# Editing an antibody against Liberibacter FlaF

The surface this antibody covers on FlaF, a flagellar biosynthesis regulatory protein from Liberibacter, is mostly helical. Exposed hydrophobic side chains sit among lysines, arginines and a few glutamates. Every structure and binding outcome here is a computational prediction, with no laboratory measurement behind it.

The target sequence: MRQYYHETIQESSIECRKREHWILDRSISLLSIAHKSLPNSKQAVEALFYTSRVWVVFIQDLVSEDNHLPQEVKLNLISIGLWVLKECERIRRNKSNSYQDIIDVISIVRDGLK

The starting antibody Fv: VH: QVQLQESGPGLVKPSQTLSLTCSFSGFSLTNKDYLVGWIRQPSGKGLEWLAYIDYDDDKQYNPSLKSRLTISKDTSKNQVSLKITSVTAADTAVYFCARLEGYAFDYWGQGTLVTVSS VL: DIQMTQSTSSLSASVGDRVTITCRASQRILLYLAWYQQKPGKAVKLLIYYAILLGSGVPSRFSGSGSGTDYTLTISSLQQEDFATYFCQQDFTNLITFGQGTKLEIK

Modelled complex:
């Protein structure tokens, strides 16, 4: 699990979209479990870590010179990713309990990969 | 343009209270994304985090120093203050304030030297 | 309390060298690691955040890597302006700690 999403993102365009969809599905599943759990639980730590790691890697790829997506799409996805990272941090600091908002945003991005 | 500037007394006598002020511009603590923190560095030594404060007046302190530290803010003036009580020579250091965004200090002041001496 | 250890206090290198600086956490810190550059008379500069992301305006010769407890800062081709002291920092527990620093000196 700890390196799986990095390897998935590096594959072909069609296979990358399928694996990005799977990675985002997994993030949603973990966040849903964390939403039902106590603050700072093992489930919350795992969900926030996995989700944060996914978006750190996506942002790193989006800012790469080798990423040829349209500039507007890149900026939108980077903005989404930064918001997700900030909201995960707010939950970690007990300043938010917005698991459902994060799930909703990730679901929109996942559905755009179909 | 984000900038932070420390001000302090320069010289403080042992057993007195050290008071520091961080004045900043280019952001505000009305924004939930930002915290302001204090870090110190004794001459030739490493960095030691002291405290931070957020938009909601929540605070965290270095546990080894917590009984001597008080952090506060004046959001309307874009200022954060730190007090250290009962100072000794061990408190001689350069004191920095810095903005914390997420879990990293992305902008730092230049630092102000405080010497504790008779 | 999470202790951050930079086992090397000083490194000597020449311009053009590849340099690696290491940092070890006393427990897993899950990406909550940053790298800083400090030069005398200058404000401290954020180089790397989230363990791997480049800070604003930081040259691409700097990179971060690692996971769990072991993290590295790499300078791929050392420049004259890169001679400085480098600190790692964690904020996994909201109780921030720094490594002791690694001074990079001219060989």
């Amino acid at each position: 699990m700890r390196q799986y999403y990095h390897e998935t993102i590096q594959e072909s365009s069609i296979e990358c979209r399928k694996r990005e969809h799977w990675i985002l599905d997994r993030s949603i599943s973990l966040l849903s479990i964390a939403h039902k759990s106590l603050p700072n639980s093992k489930q919350a730590v795992e969900a926030l870590f996995y989700t944060s790691r996914v978006w750190v890697v996506f942002i790193q790829d989006l800012v790469s010179e080798d990423n040829h997506l349209p500039q507007e799409v890149k900026l939108n996805l980077i903005s989404i990713g930064l918001w997700v990272l900030k909201e995960c941090e707010r939950i970690r600091r007990n300043k938010s309990n917005s698991y459902q908002d994060i799930i909703d945003v990730i679901s929109i991005v996942r559905d755009g990969l179909k | 343009q984000v900038q932070l500037q420390e001000s302090g007394p320069g010289l403080v006598k042992p057993s007195q209270t050290l008071s520091l002020t961080c004045s900043f511009s280019g952001f505000s603590l009305t924004n939930k994304d930002y915290l302001v923190g204090w870090i110190r560095q004794p001459s030739g030594k490493g960095l030691e985090w002291l405290a931070y404060i957020d938009y909601d007046d929540d605070k965290q302190y270095n546990p080894s120093l917590k009984s001597r530290l008080t952090i506060s803010k004046d959001t309307s003036k874009n200022q954060v203050s730190l007090k250290i009580t009962s100072v000794t020579a061990a408190d001689t250091a350069v004191y920095f304030c810095a903005r914390l965004e997420g879990y990293a200090f992305d902008y730092w002041g230049q630092g102000t030297l405080v010497t504790v001496s008779s | 309390d999470i202790q951050m250890t930079q086992s090397t206090s000083s490194l000597s290198a020449s311009v053009g060298d590849r340099v690696t600086i290491t940092c070890r956490a006393s427990q897993r810190i899950l990406l909550y690691l940053a790298w800083y550059q400090q030069k005398p008379g200058k404000a401290v500069k954020l180089l790397i955040y989230y363990a791997i992301l480049l800070g604003s305006g930081v040259p691409s010769r700097f990179s971060g890597s690692g996971s769990g407890t072991d993290y590295t800062l790499t300078i791929s081709s050392l420049q004259q302006e890169d001679f400085a002291t480098y600190f790692c920092q964690q904020d996994f527990t909201n109780l921030i700690t720094f490594g002791q620093g690694t001074k990079l000196e001219i060989k």

Numbering runs sequentially along each chain. Binder residues are marked VH or VL, and unmarked residues belong to FlaF. Each candidate is built from, and compared with, the best design so far, called the parent sequence.

## VH D56N

VH D56, in CDR-H2, forms a salt bridge with FlaF's K95. The thing to know about swapping it for asparagine is that it weakens the predicted interaction. The candidate has no reliable bound pose, so a need for the charge in this parent sequence is only an inference.

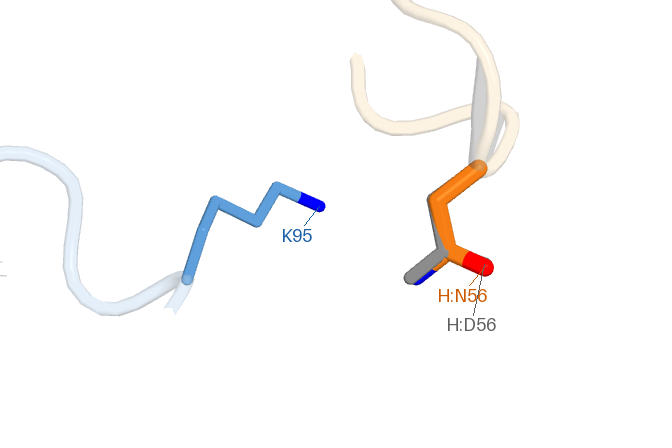
VH D56N laid onto the parent sequence's pose, with the old side chain gray, the new one orange and target K95 blue. Each close-up shows one of several predicted models, with close polar atoms joined by dashes; the description keeps to bonds found in a majority of the models.

## VH D56Y

Tyrosine now replaces the same aspartate that pairs with K95. Introducing it lowers the predicted affinity. Again the antibody cannot be placed with confidence. Both replacements remove a negative charge, which may be the shared cause, and the aspartate stays.

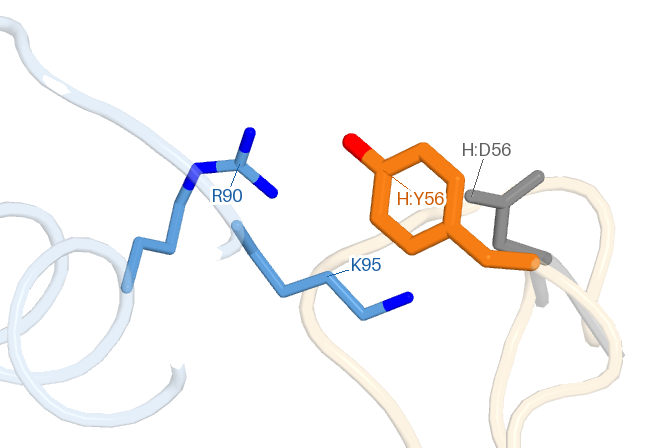
VH D56Y laid onto the parent sequence's pose, with target R90 and K95.

## VL L30Y

VL L30, in CDR-L1, rests against F49. Tyrosine here is predicted to benefit binding. It keeps the F49 contact and also reaches V45, so the larger ring probably covers more of this hydrophobic patch. This candidate becomes the parent sequence.

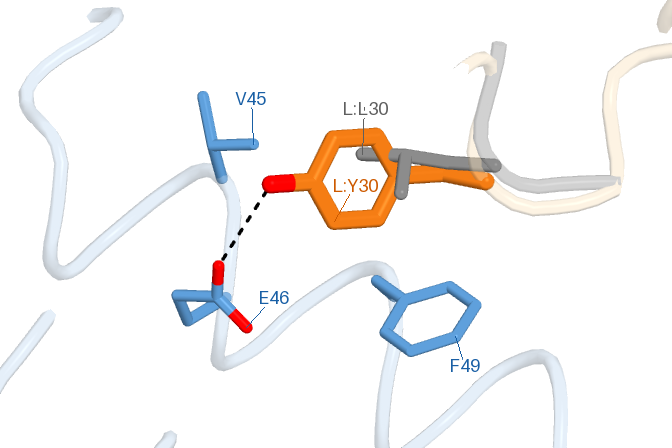
VL L30Y with target V45, E46 and F49.

## VH G102L

VH G102, in CDR-H3, only grazes E89 and R93. Versus the parent sequence, the leucine variant is expected to be the stronger binder. Its side chain settles against L85 and K86, plausibly burying nonpolar surface that glycine leaves open. The edit carries forward.

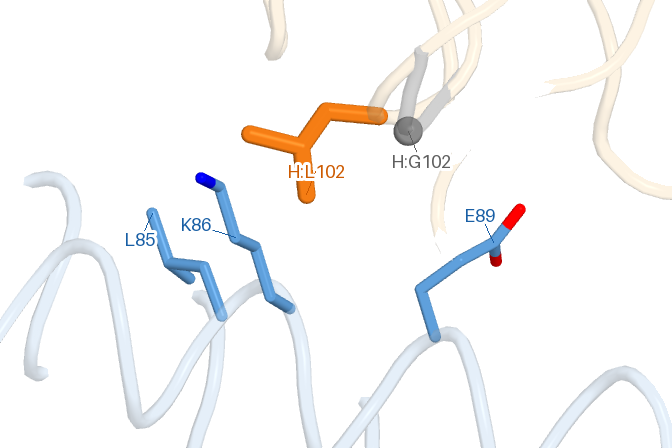
VH G102L with target L85, K86 and E89.

## VH L100V

VH L100, also in CDR-H3, makes marginal contact with R93. Shortening it to valine weakens predicted binding. Valine finds no lasting partner, and two contacts vanish elsewhere: VL Y50 with L85, and VL I52 with Q60. The leucine, which stays, may help hold the binding loops in position.

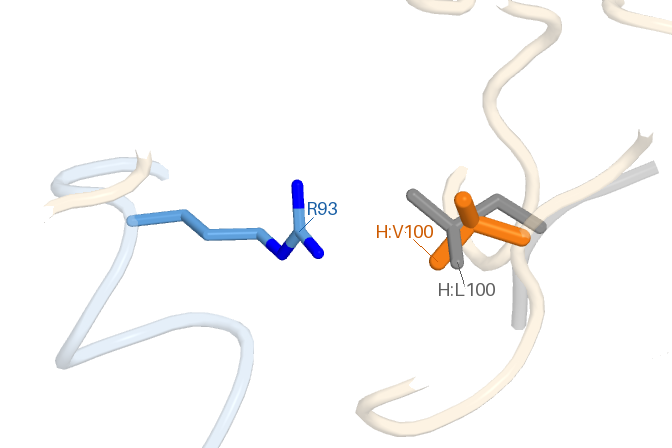
VH L100V with target R93.

## VH D54Q

VH D54 is another CDR-H2 aspartate paired with K95. What the prediction says about glutamine here is that it leaves the interaction much as it is. Glutamine only brushes K95, but VH D56 and VH D58 may supply enough charge. The parent sequence stands.

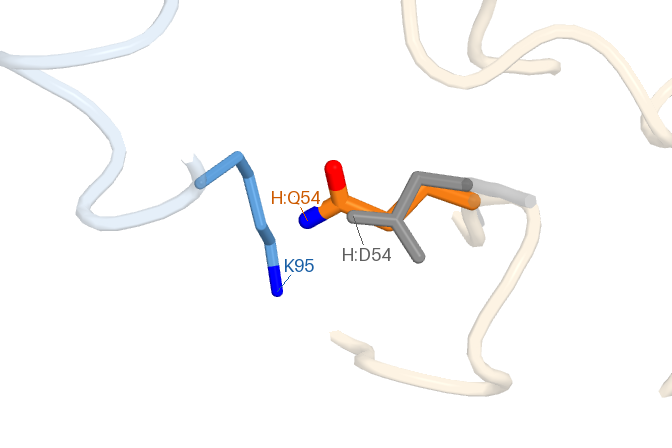
VH D54Q with target K95.

## VL L31D

VL L31, in CDR-L1, lies against F49 and R53. Putting aspartate in its place raises the computed affinity. It still touches F49 and forms a salt bridge with R53, suggesting that an acid suits this arginine better than a hydrocarbon does. The edit is kept.

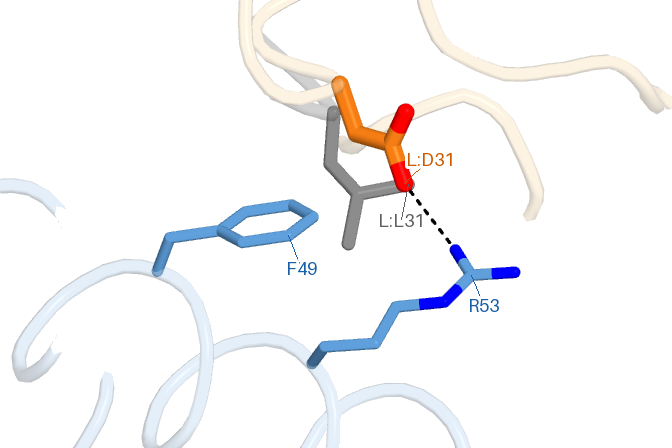
VL L31D with target F49 and R53.

## VL Y30V

VL Y30 now contacts V45 and F49 and hydrogen bonds to E46. Valine is predicted to be detrimental to binding. It reaches only F49, while VL R28 loses its salt bridge to E46 and VL F92 loses touch with V45. Tyrosine stays, having outperformed both leucine and valine, probably through its reach and perhaps its hydroxyl.

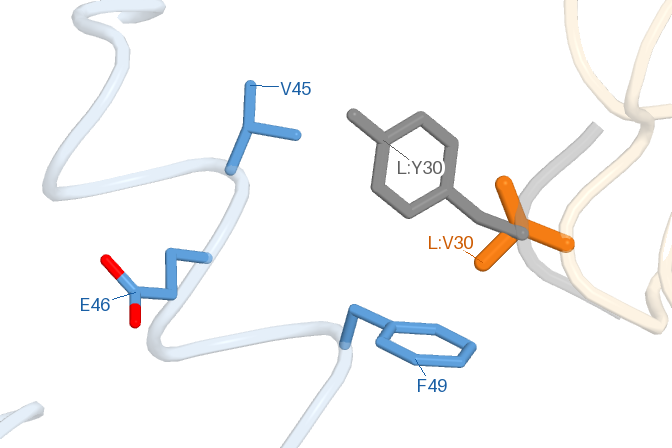
VL Y30V with target V45, E46 and F49.

## VL F92Y

VL F92, in CDR-L3, touches V45 and makes a backbone hydrogen bond to FlaF's R92. The tyrosine variant is modelled as a roughly equal binder. It keeps that bond and leans on the arginine instead of V45, apparently an even trade. Phenylalanine remains.

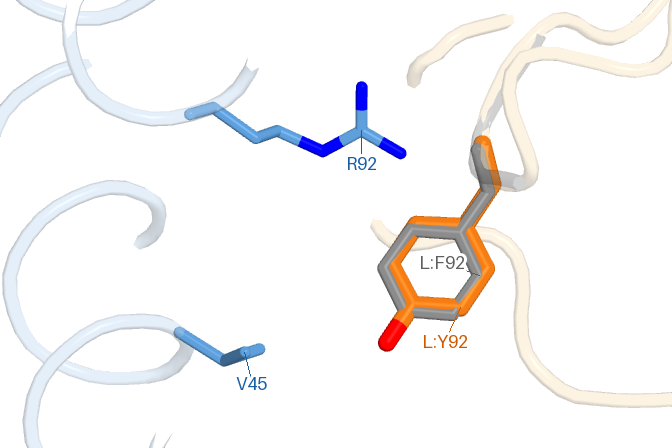
VL F92Y with target V45 and R92.

## VH Y103I

VH Y103, in CDR-H3, presses against E89, R92 and R93 and hydrogen bonds to R92. Changing it to isoleucine strengthens predicted binding, giving a new parent sequence.

The contacts do not readily explain why. Isoleucine only skims E89 and R92. VL I52 gains a backbone hydrogen bond to Q60, but VH L102 loses one to E89, VL N94 loses its hydrogen bonds to R92 and R93, and VL D91 ends up near the like-charged E89. Possibly the smaller side chain lets the antibody seat differently.

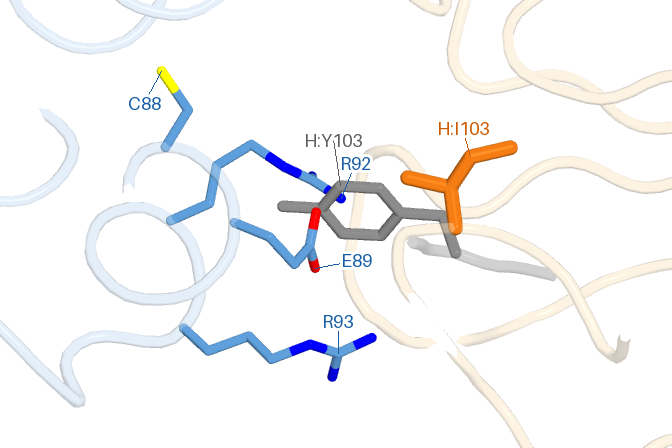
VH Y103I with target C88, E89, R92 and R93.

## VH D33Y

VH D33, in CDR-H1, sits against K86 and forms salt bridges with it and R90. The main point about tyrosine here is that the predicted interaction hardly changes. The ring lies along both basic side chains and hydrogen bonds to E87, which may offset the lost charge pairing. The edit is not kept.

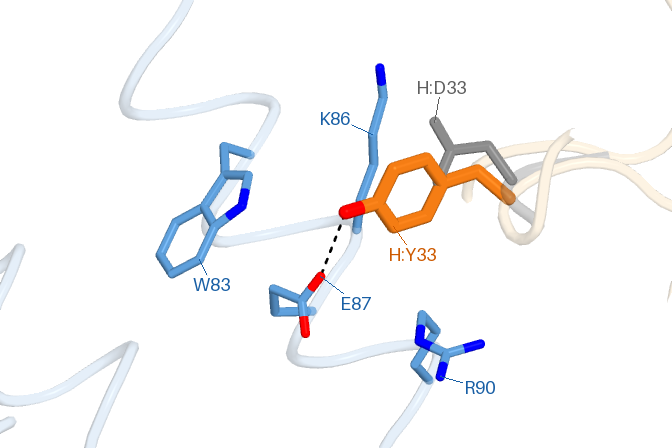
VH D33Y with target W83, K86, E87 and R90.

## VL R28F

VL R28, in CDR-L1, forms a salt bridge with E46. Introducing phenylalanine keeps the computed affinity about level. The ring makes no consistent target contact, suggesting that the bridge contributes little. Arginine stays.

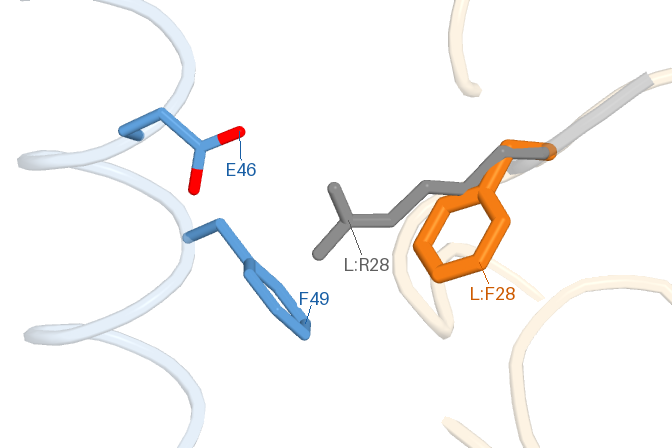
VL R28F with target E46 and F49.

## VH D33G

Glycine removes the VH D33 side chain that pairs with K86 and R90. Relative to the parent sequence, this is expected to be neutral for binding. Glycine has no stable contact with FlaF, so the simpler reading of both edits here is that these bridges are dispensable. The parent sequence is unchanged.

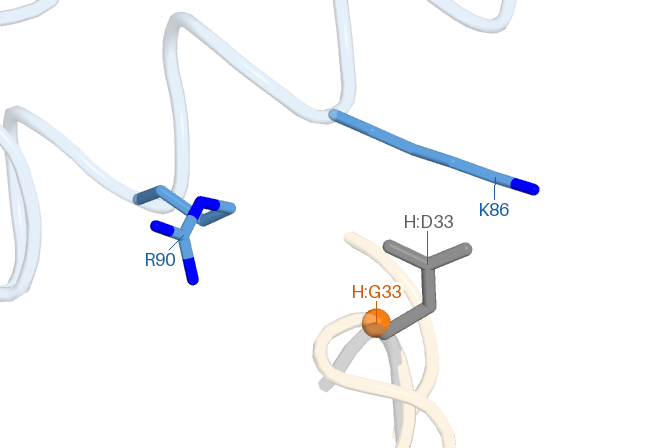
VH D33G with target K86 and R90.

## VH E101Y

VH E101, in CDR-H3, also forms a salt bridge with K86. Tyrosine leaves predicted binding essentially unchanged. It rests on the lysine, perhaps replacing charge attraction with surface contact. Glutamate is retained.

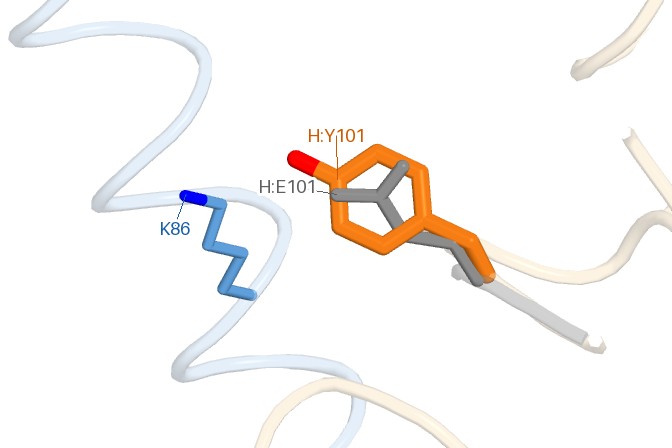
VH E101Y with target K86.

## VL N94G

VL N94, in CDR-L3, now makes only glancing contact with R92 and R93. The thing to know about glycine here is that it leaves the modelled interaction about the same. It makes no steady contact, and there is probably little to lose. The edit is dropped.

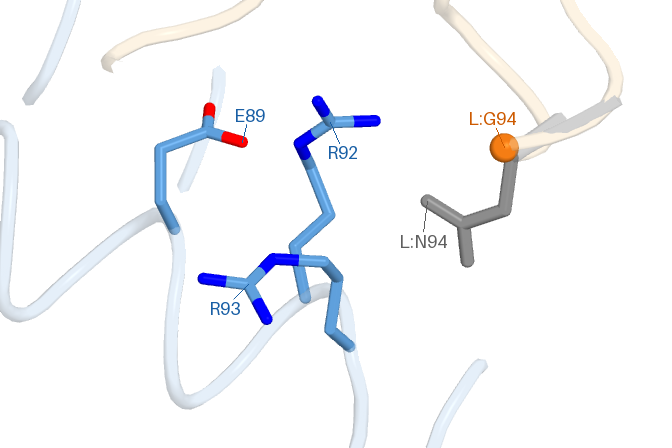
VL N94G with target E89, R92 and R93.

## VH Y55D

VH Y55, in CDR-H2, leans on K95. Introducing aspartate roughly preserves the predicted affinity. It finds no lasting partner, possibly because neighboring aspartates already serve that lysine. Tyrosine stays.

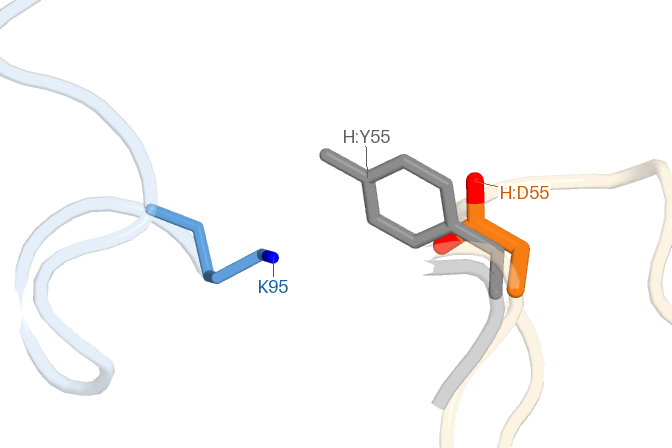
VH Y55D with target K95.

## VL N94T

Threonine replaces VL N94, at the fringe of R92 and R93. The edit is predicted to be neutral for binding. Threonine settles against R93, but since glycine does about as well, that contact seems to matter little. Asparagine remains.

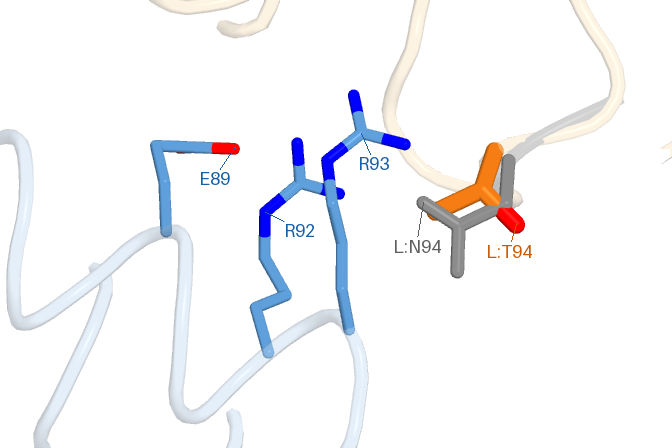
VL N94T with target E89, R92 and R93.

## VH D56Y in the current parent sequence

VH D56 still pairs with K95, and tyrosine replaces it again. Versus this parent sequence, the variant is expected to bind about equally well. The ring lies against K95, VH Y55 loses its contact there, and VH K32 parts from the like-charged R90. The edits kept since the earlier attempt may have made the interface less reliant on this salt bridge. Tyrosine is not adopted.

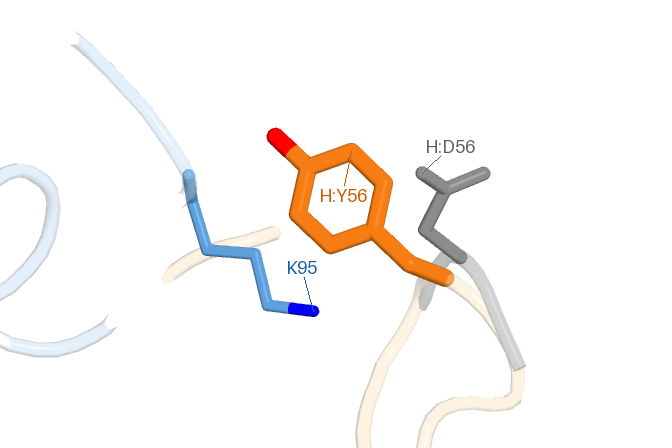
VH D56Y with target K95.

## VH G102L + VH Y103I + VL L30Y + VL L31D

The best design carries these four edits. It is predicted to bind far better than the starting sequence, and its interface is modelled with confidence.

The final sequence: VH: QVQLQESGPGLVKPSQTLSLTCSFSGFSLTNKDYLVGWIRQPSGKGLEWLAYIDYDDDKQYNPSLKSRLTISKDTSKNQVSLKITSVTAADTAVYFCARLELIAFDYWGQGTLVTVSS VL: DIQMTQSTSSLSASVGDRVTITCRASQRIYDYLAWYQQKPGKAVKLLIYYAILLGSGVPSRFSGSGSGTDYTLTISSLQQEDFATYFCQQDFTNLITFGQGTKLEIK

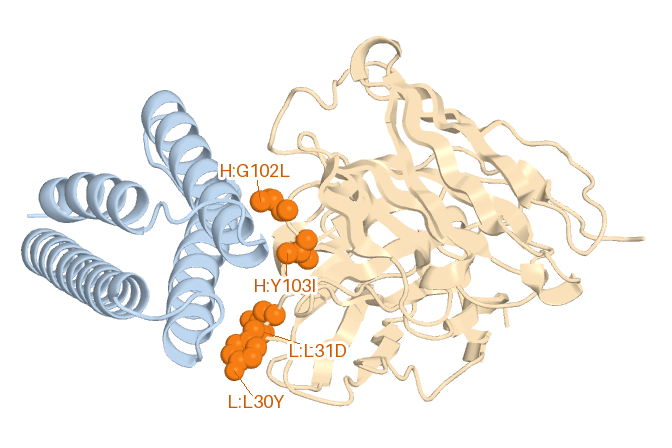
The final complex, with FlaF pale blue, the antibody pale orange and the side chains that differ from the start as orange spheres.

## What FlaF wants from a binder

The predictions favor covering FlaF's hydrophobic patches, with tyrosine at VL 30 spanning V45 and F49, and leucine at VH 102 against L85 and K86. VL Y50, VL I52 and VL L53 cover the area around V56, though no candidate tests them.

They also favor aspartate over leucine at VL 31, near R53, although that salt bridge is absent from the final model. At VH 103, isoleucine is preferred to tyrosine despite touching less of the target.

Acidic residues face K86, R90 and K95, but in the final design VH D33, VH D56 and VH E101 can each be replaced at little predicted cost. VL 28 and VL 94 look tolerant too. The edits to avoid, by these predictions, are smaller aliphatic residues at VL 30, valine at VH 100, and loss of the VH D56 charge before the rest of the interface has been strengthened.